Shaping a minibinder against the CPZ-55 prophage protein

The target is the CPZ-55 prophage protein of Enterobacteriaceae, or possibly one domain of it.

Target sequence: MFGNYISTSPEKIIMLALRIMQGIAKTLAEHVLDLKHSPLSKQAMKRQTLRLWAEYSLGTINKIIDMKSGPSNQSAEEMEFIRRLILIRRDIHSQLHSVGIDINDGTGD

The starting minibinder, 74 residues long: MNERHREMIDDMYELGEILVEMLEEDPDNEDARELLEILVEIGYFFAEKGGFEDDEEAVEALKDFVEEFEEVLE

A model of the two together, with the target as the first chain:
Amino acid sequence: MFGNYISTSPEKIIMLALRIMQGIAKTLAEHVLDLKHSPLSKQAMKRQTLRLWAEYSLGTINKIIDMKSGPSNQSAEEMEFIRRLILIRRDIHSQLHSVGIDINDGTGD
Amino acid sequence: MNERHREMIDDMYELGEILVEMLEEDPDNEDARELLEILVEIGYFFAEKGGFEDDEEAVEALKDFVEEFEEVLE
Repeated sequence: MFGNYISTSPEKIIMLALRIMQGIAKTLAEHVLDLKHSPLSKQAMKRQTLRLWAEYSLGTINKIIDMKSGPSNQSAEEMEFIRRLILIRRDIHSQLHSVGIDINDGTGD
Repeated sequence: MNERHREMIDDMYELGEILVEMLEEDPDNEDARELLEILVEIGYFFAEKGGFEDDEEAVEALKDFVEEFEEVLE
């Protein structure tokens, strides 16, 4: 996988990718809080914007999960990476549910 | 620049540099190419959609990031 072609350990690539995906989730959480504290007159537009951001964020995470769920054997590190991405995905859905947004991305979350 | 924003952008640069090195060593590394494509798309999204809208320095850094790494994918 990642480790076959680089001098840097696959653990570092996985750590960086997870930190970046957590940053996406934190940015989405900030948008959720902003919506919650917004005047009612602004909420419809902010909800639409948040839905677009959420669709992009979930699409990105699912793309990485699908890329790493190939037919070959996965290392314990790659399995832990996928598991952590699934937890981030679940947190994003939970944040969206707290403001009444449901995204059907086919994951059952 | 907001510290969380700077940390995320630093992580993006570090990952991007690793992926470029992987592609220089093996241009047929599809996993590295796909991940670099995803990373550039993240840069575009944060720069265009204003995820960091109150942090103009972060937006400019993301535009610089996209310009640098998009060339590698060409």

The site is helical. Its nonpolar residues include the target's Ile13, Leu16, Ile20, Ile24, Trp53, Tyr56, Ile64 and Met67, and its charged ones Lys12, Arg19, Lys26, Glu30, Lys63 and Lys68. The binder meets it with two helices. Every structure and outcome here is computed, and nothing has been measured. Substitutions are always in the binder, and each variant is made from the running best, initially the starting design.

1. Is combining p.Arg4Glu, p.Met8Phe, p.Ile18Phe and p.Leu35Ile a good or bad idea? The binder's Arg4 hydrogen-bonds to the target's Gly23 backbone and Thr27 and pairs with its Glu30. Met8 rests on target Gly23 and Ile24, Ile18 on Thr8, Lys12 and Ile13, and Leu35 on Met67. A bad idea: predicted binding drops. Glu4 pairs with target Lys26 but sits near the like-charged Glu30. Phe8 shifts from target Ile24 to Ile20, and Ile35 keeps Met67. Phe18 adds target Leu16 while the binder's Met22 loses Ile13, so the ring may crowd its neighbour, though no substitution is isolated.

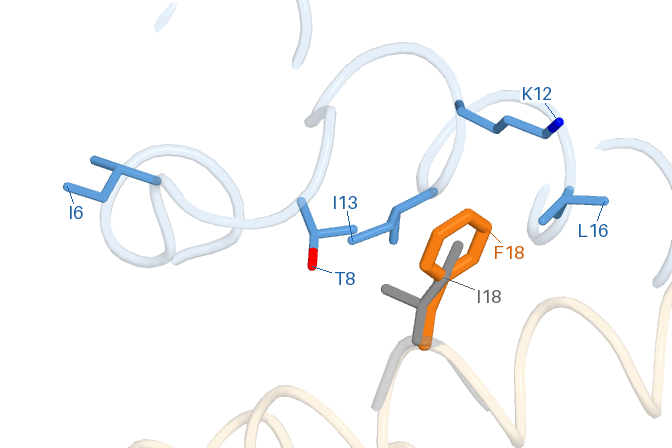
The p.Ile18Phe substitution beside target Thr8, Lys12, Ile13 and Leu16, with the old side chain gray, the new one orange and target residues blue. These views use one predicted model apiece and draw its polar contacts as dashes; only those that persist from model to model count as bonds in the text.

2. Would p.Glu14Phe, p.Glu25Leu, p.Leu35Tyr and p.Phe45Tyr hurt the binder's predicted grip? Glu14 forms a salt bridge with target Lys12, Glu25 grazes Tyr5, Leu35 touches Met67, and Phe45 lies against Trp53 and Tyr56. Yes, they are predicted to weaken it greatly. Phe14 retains only target Leu16, Leu25 finds no stable partner, Tyr35 adds Lys68, and Tyr45 keeps the same aromatic neighbours. The lost charge pair may matter, as may a hydroxyl brought into nonpolar packing.

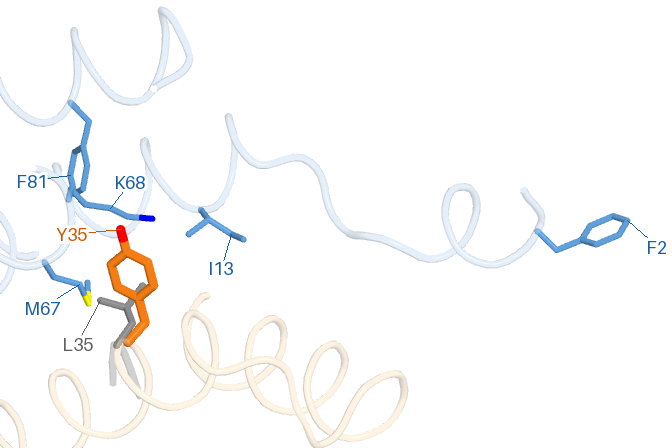
The p.Leu35Tyr substitution with target Ile13, Met67 and Lys68.

3. How would you categorise the predicted effect of p.Glu34Leu, where the glutamate leans on target Met67: affinity-enhancing, affinity-reducing or affinity-neutral? Affinity-neutral, by prediction, so the starting design stays. Leu34 touches the same methionine. Presumably the carbon portion of glutamate already supplies what this contact needs.

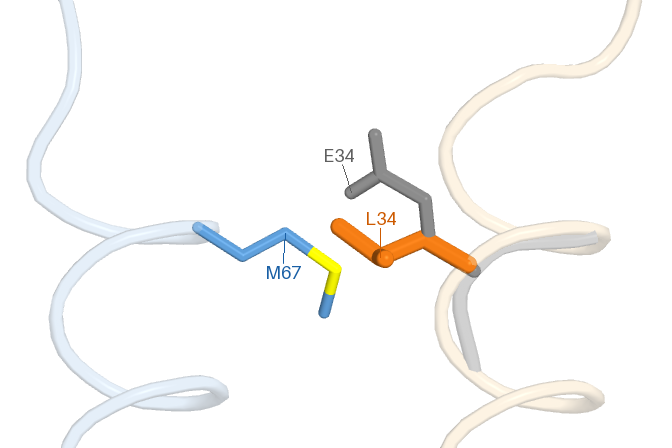
The p.Glu34Leu substitution next to target Met67.

4. Is a variant with p.Arg4Tyr, p.Asn29Leu, p.Glu34Lys and p.Leu39Tyr predicted to bind less or more avidly than the running best? Arg4 engages target Gly23, Lys26, Thr27 and Glu30, Asn29 sits in a loop without a lasting partner, Glu34 touches Met67, and Leu39 brushes Ile20. Less avidly, the prediction says. Tyr4 holds only target Lys26, Leu29 stays unengaged, and Lys34 keeps Met67. Tyr39 reaches target Ala17, Ile20, Met21 and Ile64, hydrogen-bonding to the Ala17 backbone. That large ring may strain the fit; extra contacts do not guarantee a gain.

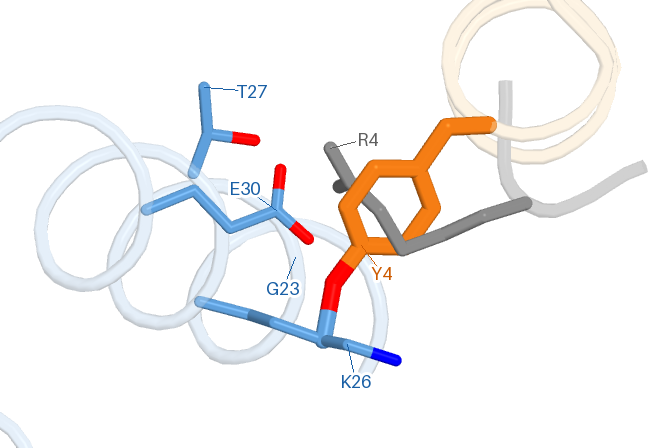
The p.Arg4Tyr substitution with target Gly23, Lys26, Thr27 and Glu30.

5. Is the set p.Asp11Trp, p.Ile18Gln, p.Asp26Leu and p.Ile38Glu neutral? Asp11 lies on target Leu16 and Ile20 and pairs with Arg19. Ile18 covers target Thr8, Lys12 and Ile13, Ile38 meets Lys63 and Ile64, and the binder's loop residue Asp26 has no regular partner. No, it is predicted to be severely detrimental. The model cannot place this binder reliably, so the new contacts are unknown. Losing a salt bridge while turning nonpolar contacts polar is a plausible cause.

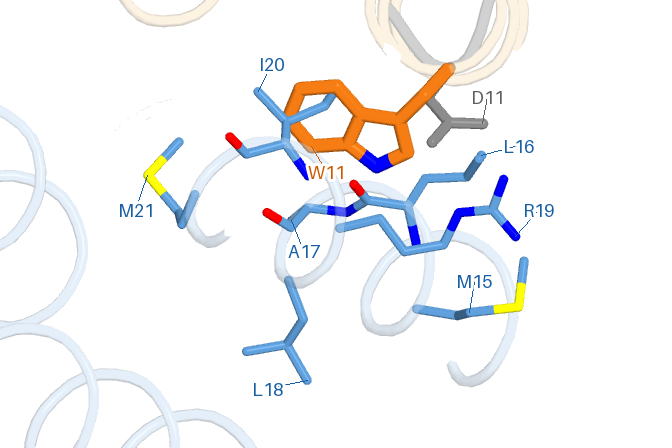
The p.Asp11Trp substitution, laid onto the earlier design's pose, near target Leu16, Arg19 and Ile20.

6. What verdict would you give p.Glu21Gln, whose glutamate only skims target Ser7? Neutral; predicted binding is flat, and the change is not kept. Gln21 settles against target Tyr5, but this peripheral contact apparently adds little.

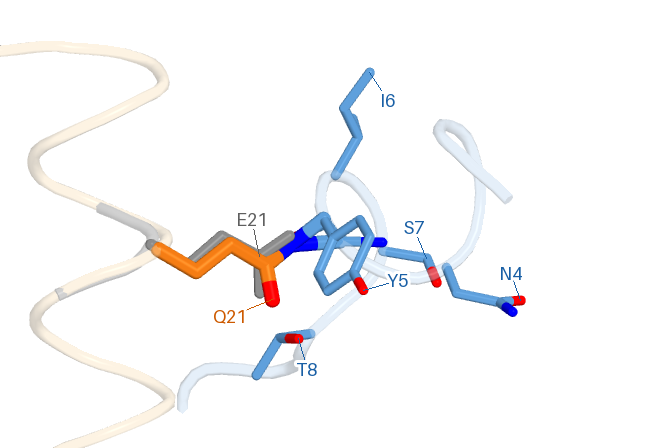
The p.Glu21Gln substitution near target Tyr5 and Ser7.

7. What about p.Arg4Glu alone, replacing the arginine that bonds to target Gly23, Thr27 and Glu30: good idea or bad? Neither, really. Predicted binding holds steady, and Arg4 stays. Glu4 forms a salt bridge with target Lys26 while lying close to Glu30. With both charges on offer from the target, one pairing seems able to replace the other.

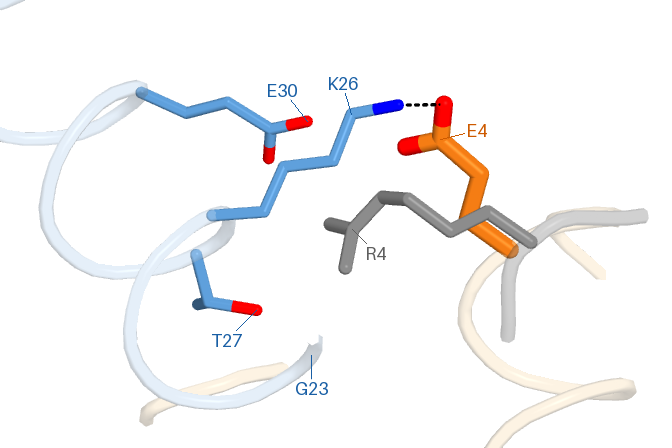
The p.Arg4Glu substitution among target Gly23, Lys26, Thr27 and Glu30.

8. Would p.Met12Ile, p.Ile38Trp, p.Ile42Phe and p.Phe46Val loosen the binder's modelled hold? Met12 touches target Ile20, Ile38 meets Lys63 and Ile64, Ile42 meets Ile24 and Thr60, and Phe46 spans Ile24 and Trp53. Yes, weaker binding is expected. Ile12 keeps its partner, but Trp38 loses target Lys63 and Val46 loses Ile24. Phe42 trades target Thr60 for Trp53 and Tyr56, and the binder's Glu41 parts from Lys63. All the new residues are hydrophobic, so shape is the likelier problem.

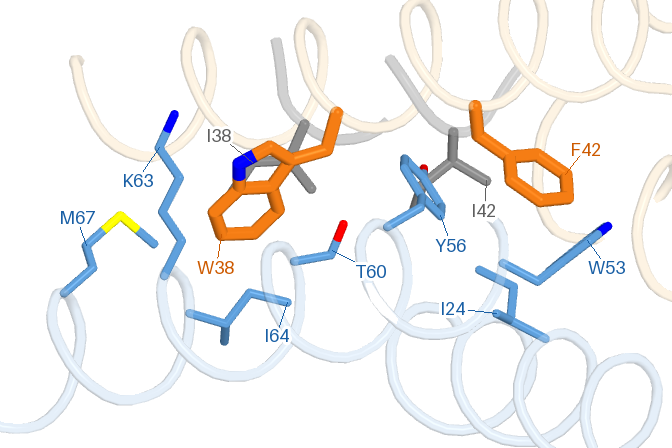
The p.Ile38Trp and p.Ile42Phe substitutions with target Ile24, Trp53, Tyr56, Thr60, Lys63 and Ile64.

9. Where does p.Met8Phe belong on its own, given that the methionine rests on target Gly23 and Ile24: enhancing, reducing or neutral? It is predicted to enhance affinity, and becomes the running best. Phe8 keeps both partners and adds target Ile20. Glycine has no side chain, which probably leaves room for a flat ring between the isoleucines. The first variant's decline now points toward p.Ile18Phe, p.Leu35Ile or the combination.

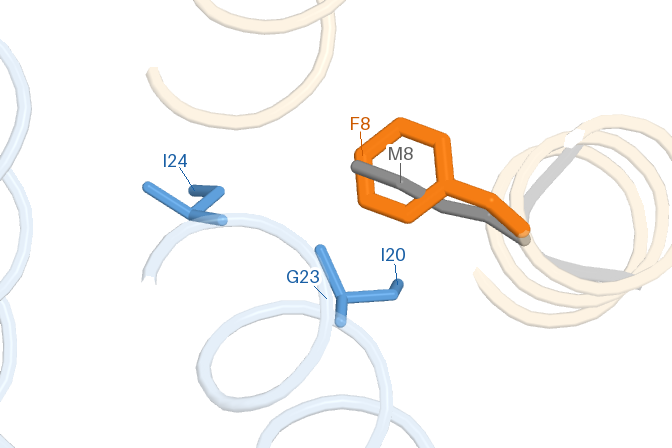
The p.Met8Phe substitution against target Ile20, Gly23 and Ile24.

10. Can you tell whether the p.Phe46Tyr variant is predicted to bind less or more avidly than the running best, in which Phe46 touches target Ile24, Thr27 and Trp53? About equally avidly in the model, so it is not adopted. Tyr46 retains target Ile24 and Trp53, but its hydroxyl makes no bond to the target. Elsewhere the binder's Asp31 pairs with target Lys68, while Ile38 loses Lys63 and Phe45 loses Leu52; these shifts may cancel.

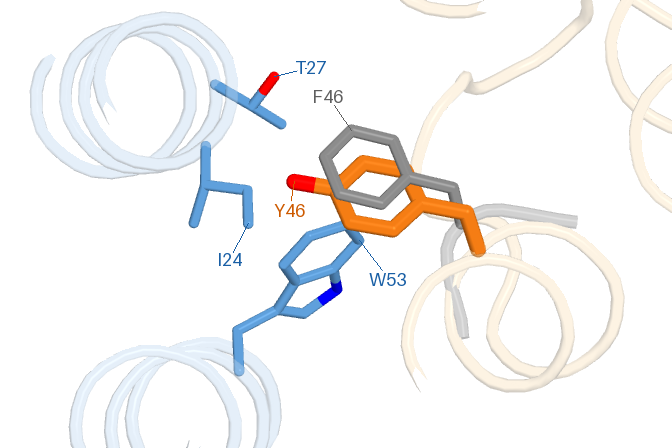
The p.Phe46Tyr substitution with target Ile24, Thr27 and Trp53.

11. Are p.Asp31Glu, p.Glu41Asp, p.Phe46Tyr and p.Lys49Gln together a neutral change? Asp31 hardly reaches target Met67, Glu41 pairs with Lys63, Phe46 touches Ile24, Thr27 and Trp53, and Lys49 grazes Trp53. No, they are predicted to be beneficial, and all four join Phe8 in the running best. The longer Glu31 lies on target Met67 and forms a salt bridge with Lys68. Asp41 gives up target Lys63 and makes a backbone hydrogen bond with Tyr56. Tyr46 now hydrogen-bonds to target Thr27, and Gln49 nestles against Leu52 and Trp53. Better reach at both ends of the second helix may explain the gain. Since Tyr46 alone was neutral, the others presumably contribute, but none can be singled out.

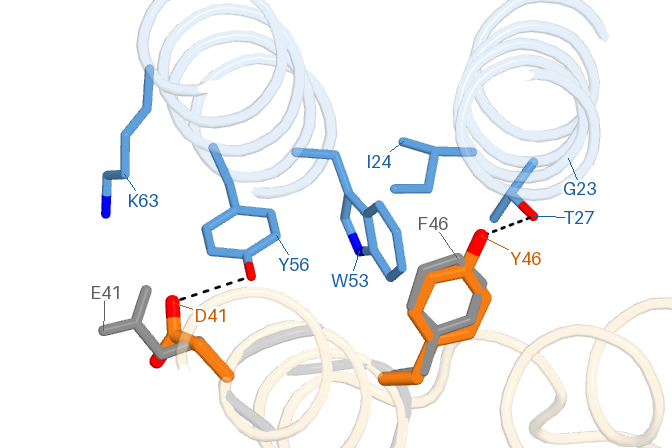
The p.Phe46Tyr and p.Glu41Asp substitutions with target Ile24, Thr27, Trp53, Tyr56 and Lys63.

12. How would you judge p.Ile18Val, p.Glu31Phe, p.Ile42Leu and p.Tyr46Trp? Ile18 touches target Lys12 and Ile13, Glu31 pairs with Lys68, Ile42 spans Ile24, Tyr56 and Thr60, and Tyr46 bonds to Thr27 beside Trp53. Unfavourable; predicted binding goes down. Val18 keeps its partners, and Phe31 gains target Ile13 but forfeits the salt bridge. Leu42 holds only target Ile24, and Trp46 loses Trp53 and the hydrogen bond. The binder's Gln49 also comes away, suggesting that the second helix seats less well.

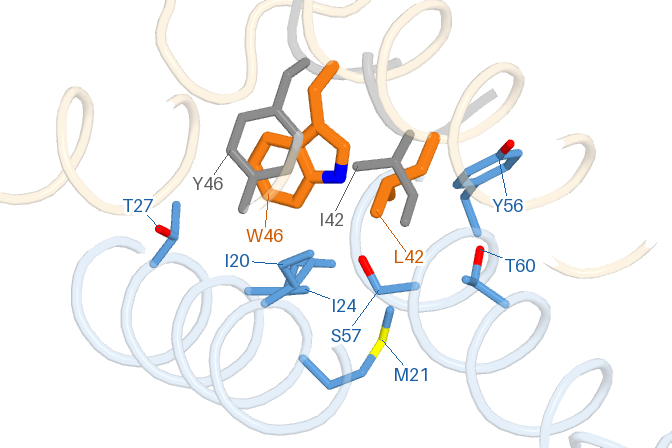
The p.Ile42Leu and p.Tyr46Trp substitutions with target Ile24, Thr27, Tyr56 and Thr60.

13. Is p.Arg4Glu a good or bad idea in the present running best, where Arg4 touches target Lys26 and bonds to Thr27 and Glu30? Neither; computed binding is about level, and arginine remains. Glu4 again pairs with target Lys26 near Glu30, supporting the idea that either charge suits this spot.

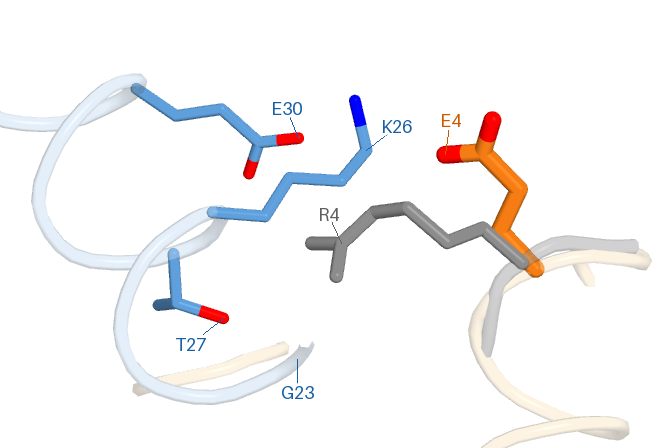
The p.Arg4Glu substitution beside target Lys26, Thr27 and Glu30.

14. Would p.Phe8Tyr, p.Glu31Ser, p.Asp41Ala and p.Phe45Tyr harm the computed grip? Phe8 covers target Ile20, Gly23 and Ile24, Glu31 pairs with Lys68, Asp41 bonds with Tyr56, and Phe45 lies on Leu52, Trp53 and Tyr56. Yes, a large loss is predicted. Tyr8 hydrogen-bonds to the target's Ile20 backbone but leaves Ile24, and Tyr45 bonds to the backbone of Leu52 and Trp53. Ser31 falls short of a salt bridge, while Ala41 preserves the backbone bond. The binder's Asp11 also loses its packing on target Arg19 and Ile20. The hydroxyls may displace rings from snug nonpolar seats, although the lost charge pair could share the blame.

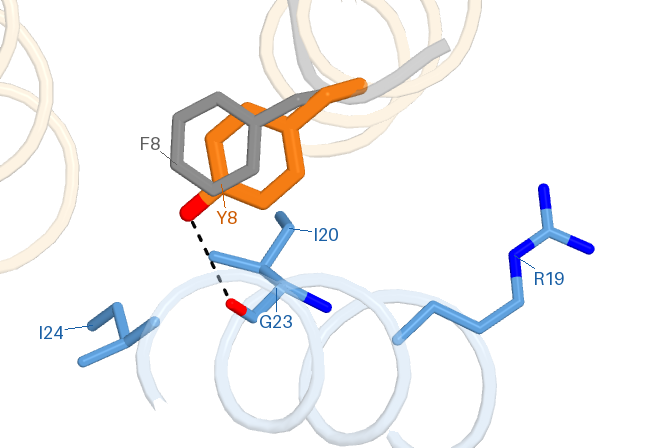
The p.Phe8Tyr substitution with target Arg19, Ile20, Gly23 and Ile24.

15. Which category fits p.Ile18Gln, p.Met22Val, p.Ile38Gln and p.Gln49Trp? Ile18 and Met22 share target Ile13, Ile38 meets Lys63 and Ile64, and Gln49 touches Leu52 and Trp53. Strongly affinity-reducing, by prediction. Gln18 stays in contact, but Val22 and Gln38 barely reach the target. Trp49 keeps target Leu52 and makes a backbone hydrogen bond with Trp53, while the binder's Tyr46 loses its bond to Thr27. As in variant 5, positions 18 and 38 both turn polar, probably a poor match for the target's isoleucines.

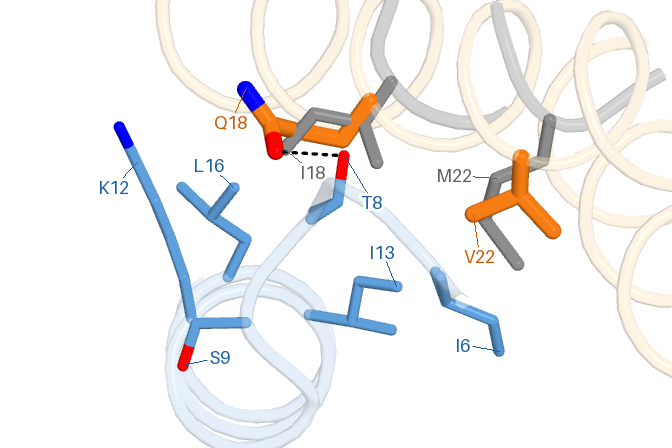
The p.Ile18Gln and p.Met22Val substitutions near target Thr8, Lys12 and Ile13.

16. Are p.Arg4Lys, p.Phe8Gly, p.Asp11Gly and p.Glu31Asp expected to make the binder less or more avid? Arg4, Asp11 and Glu31 pair with target Glu30, Arg19 and Lys68 respectively, and Phe8 covers Ile20, Gly23 and Ile24. Far less avid, according to the prediction. No trustworthy placement emerges, so the new contacts cannot be read. The glycines remove interface side chains and may also destabilise the first helix.

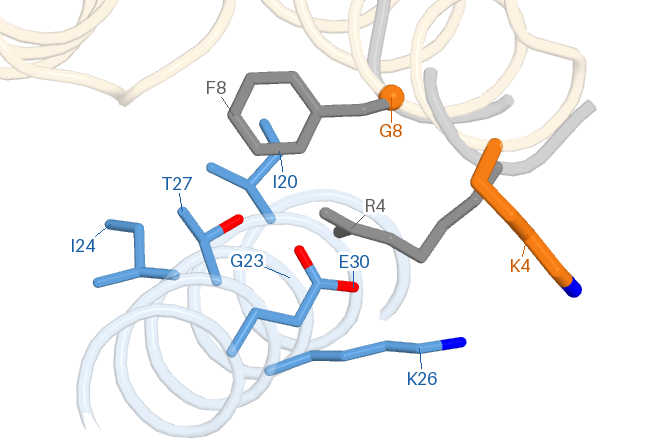
The p.Arg4Lys and p.Phe8Gly substitutions with target Ile20, Gly23, Ile24, Lys26, Thr27 and Glu30.

The best design overall is variant 11, carrying p.Met8Phe, p.Asp31Glu, p.Glu41Asp, p.Phe46Tyr and p.Lys49Gln. It is predicted to bind better than the start, with a confidently modelled interface.

Its sequence: MNERHREFIDDMYELGEILVEMLEEDPDNEEARELLEILVDIGYFYAEQGGFEDDEEAVEALKDFVEEFEEVLE

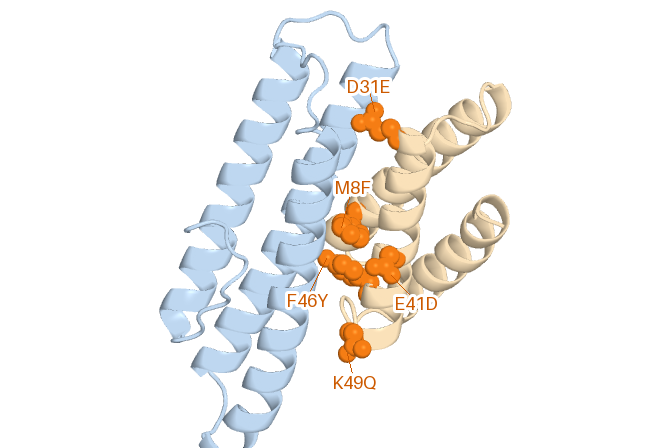
The final complex, with the target pale blue, the binder pale orange and side chains that differ from the start as orange spheres.

So what does this target want? On the binder's first helix, the predictions favor phenylalanine at 8 over target Ile20, Gly23 and Ile24, the only gain traced to a single substitution. Nonpolar Met12, Leu15 (never varied), Ile18 and Met22 extend the cover toward target Ile13. On the second helix they favor isoleucine at 38 against target Ile64, isoleucine at 42 against Ile24, Tyr56 and Thr60, and phenylalanine at 45 and phenylalanine or tyrosine at 46 against Trp53. Gln49 and Asp41 belong to the favored combination, though the bond at 41 does not need that side chain.

Around this core, the preferred design sets acids at binder positions 11, 14 and 31 opposite target Arg19, Lys12 and Lys68. Position 4 accepts arginine or glutamate, and 21 and 34 tolerate the single changes tried. The cautions come from combined substitutions and are less certain: the predictions favor avoiding polar residues at 18 and 38, tyrosine at 8 or 45, glycines in the first helix, loss of those acids, and extra bulk at 38, 39 and 42.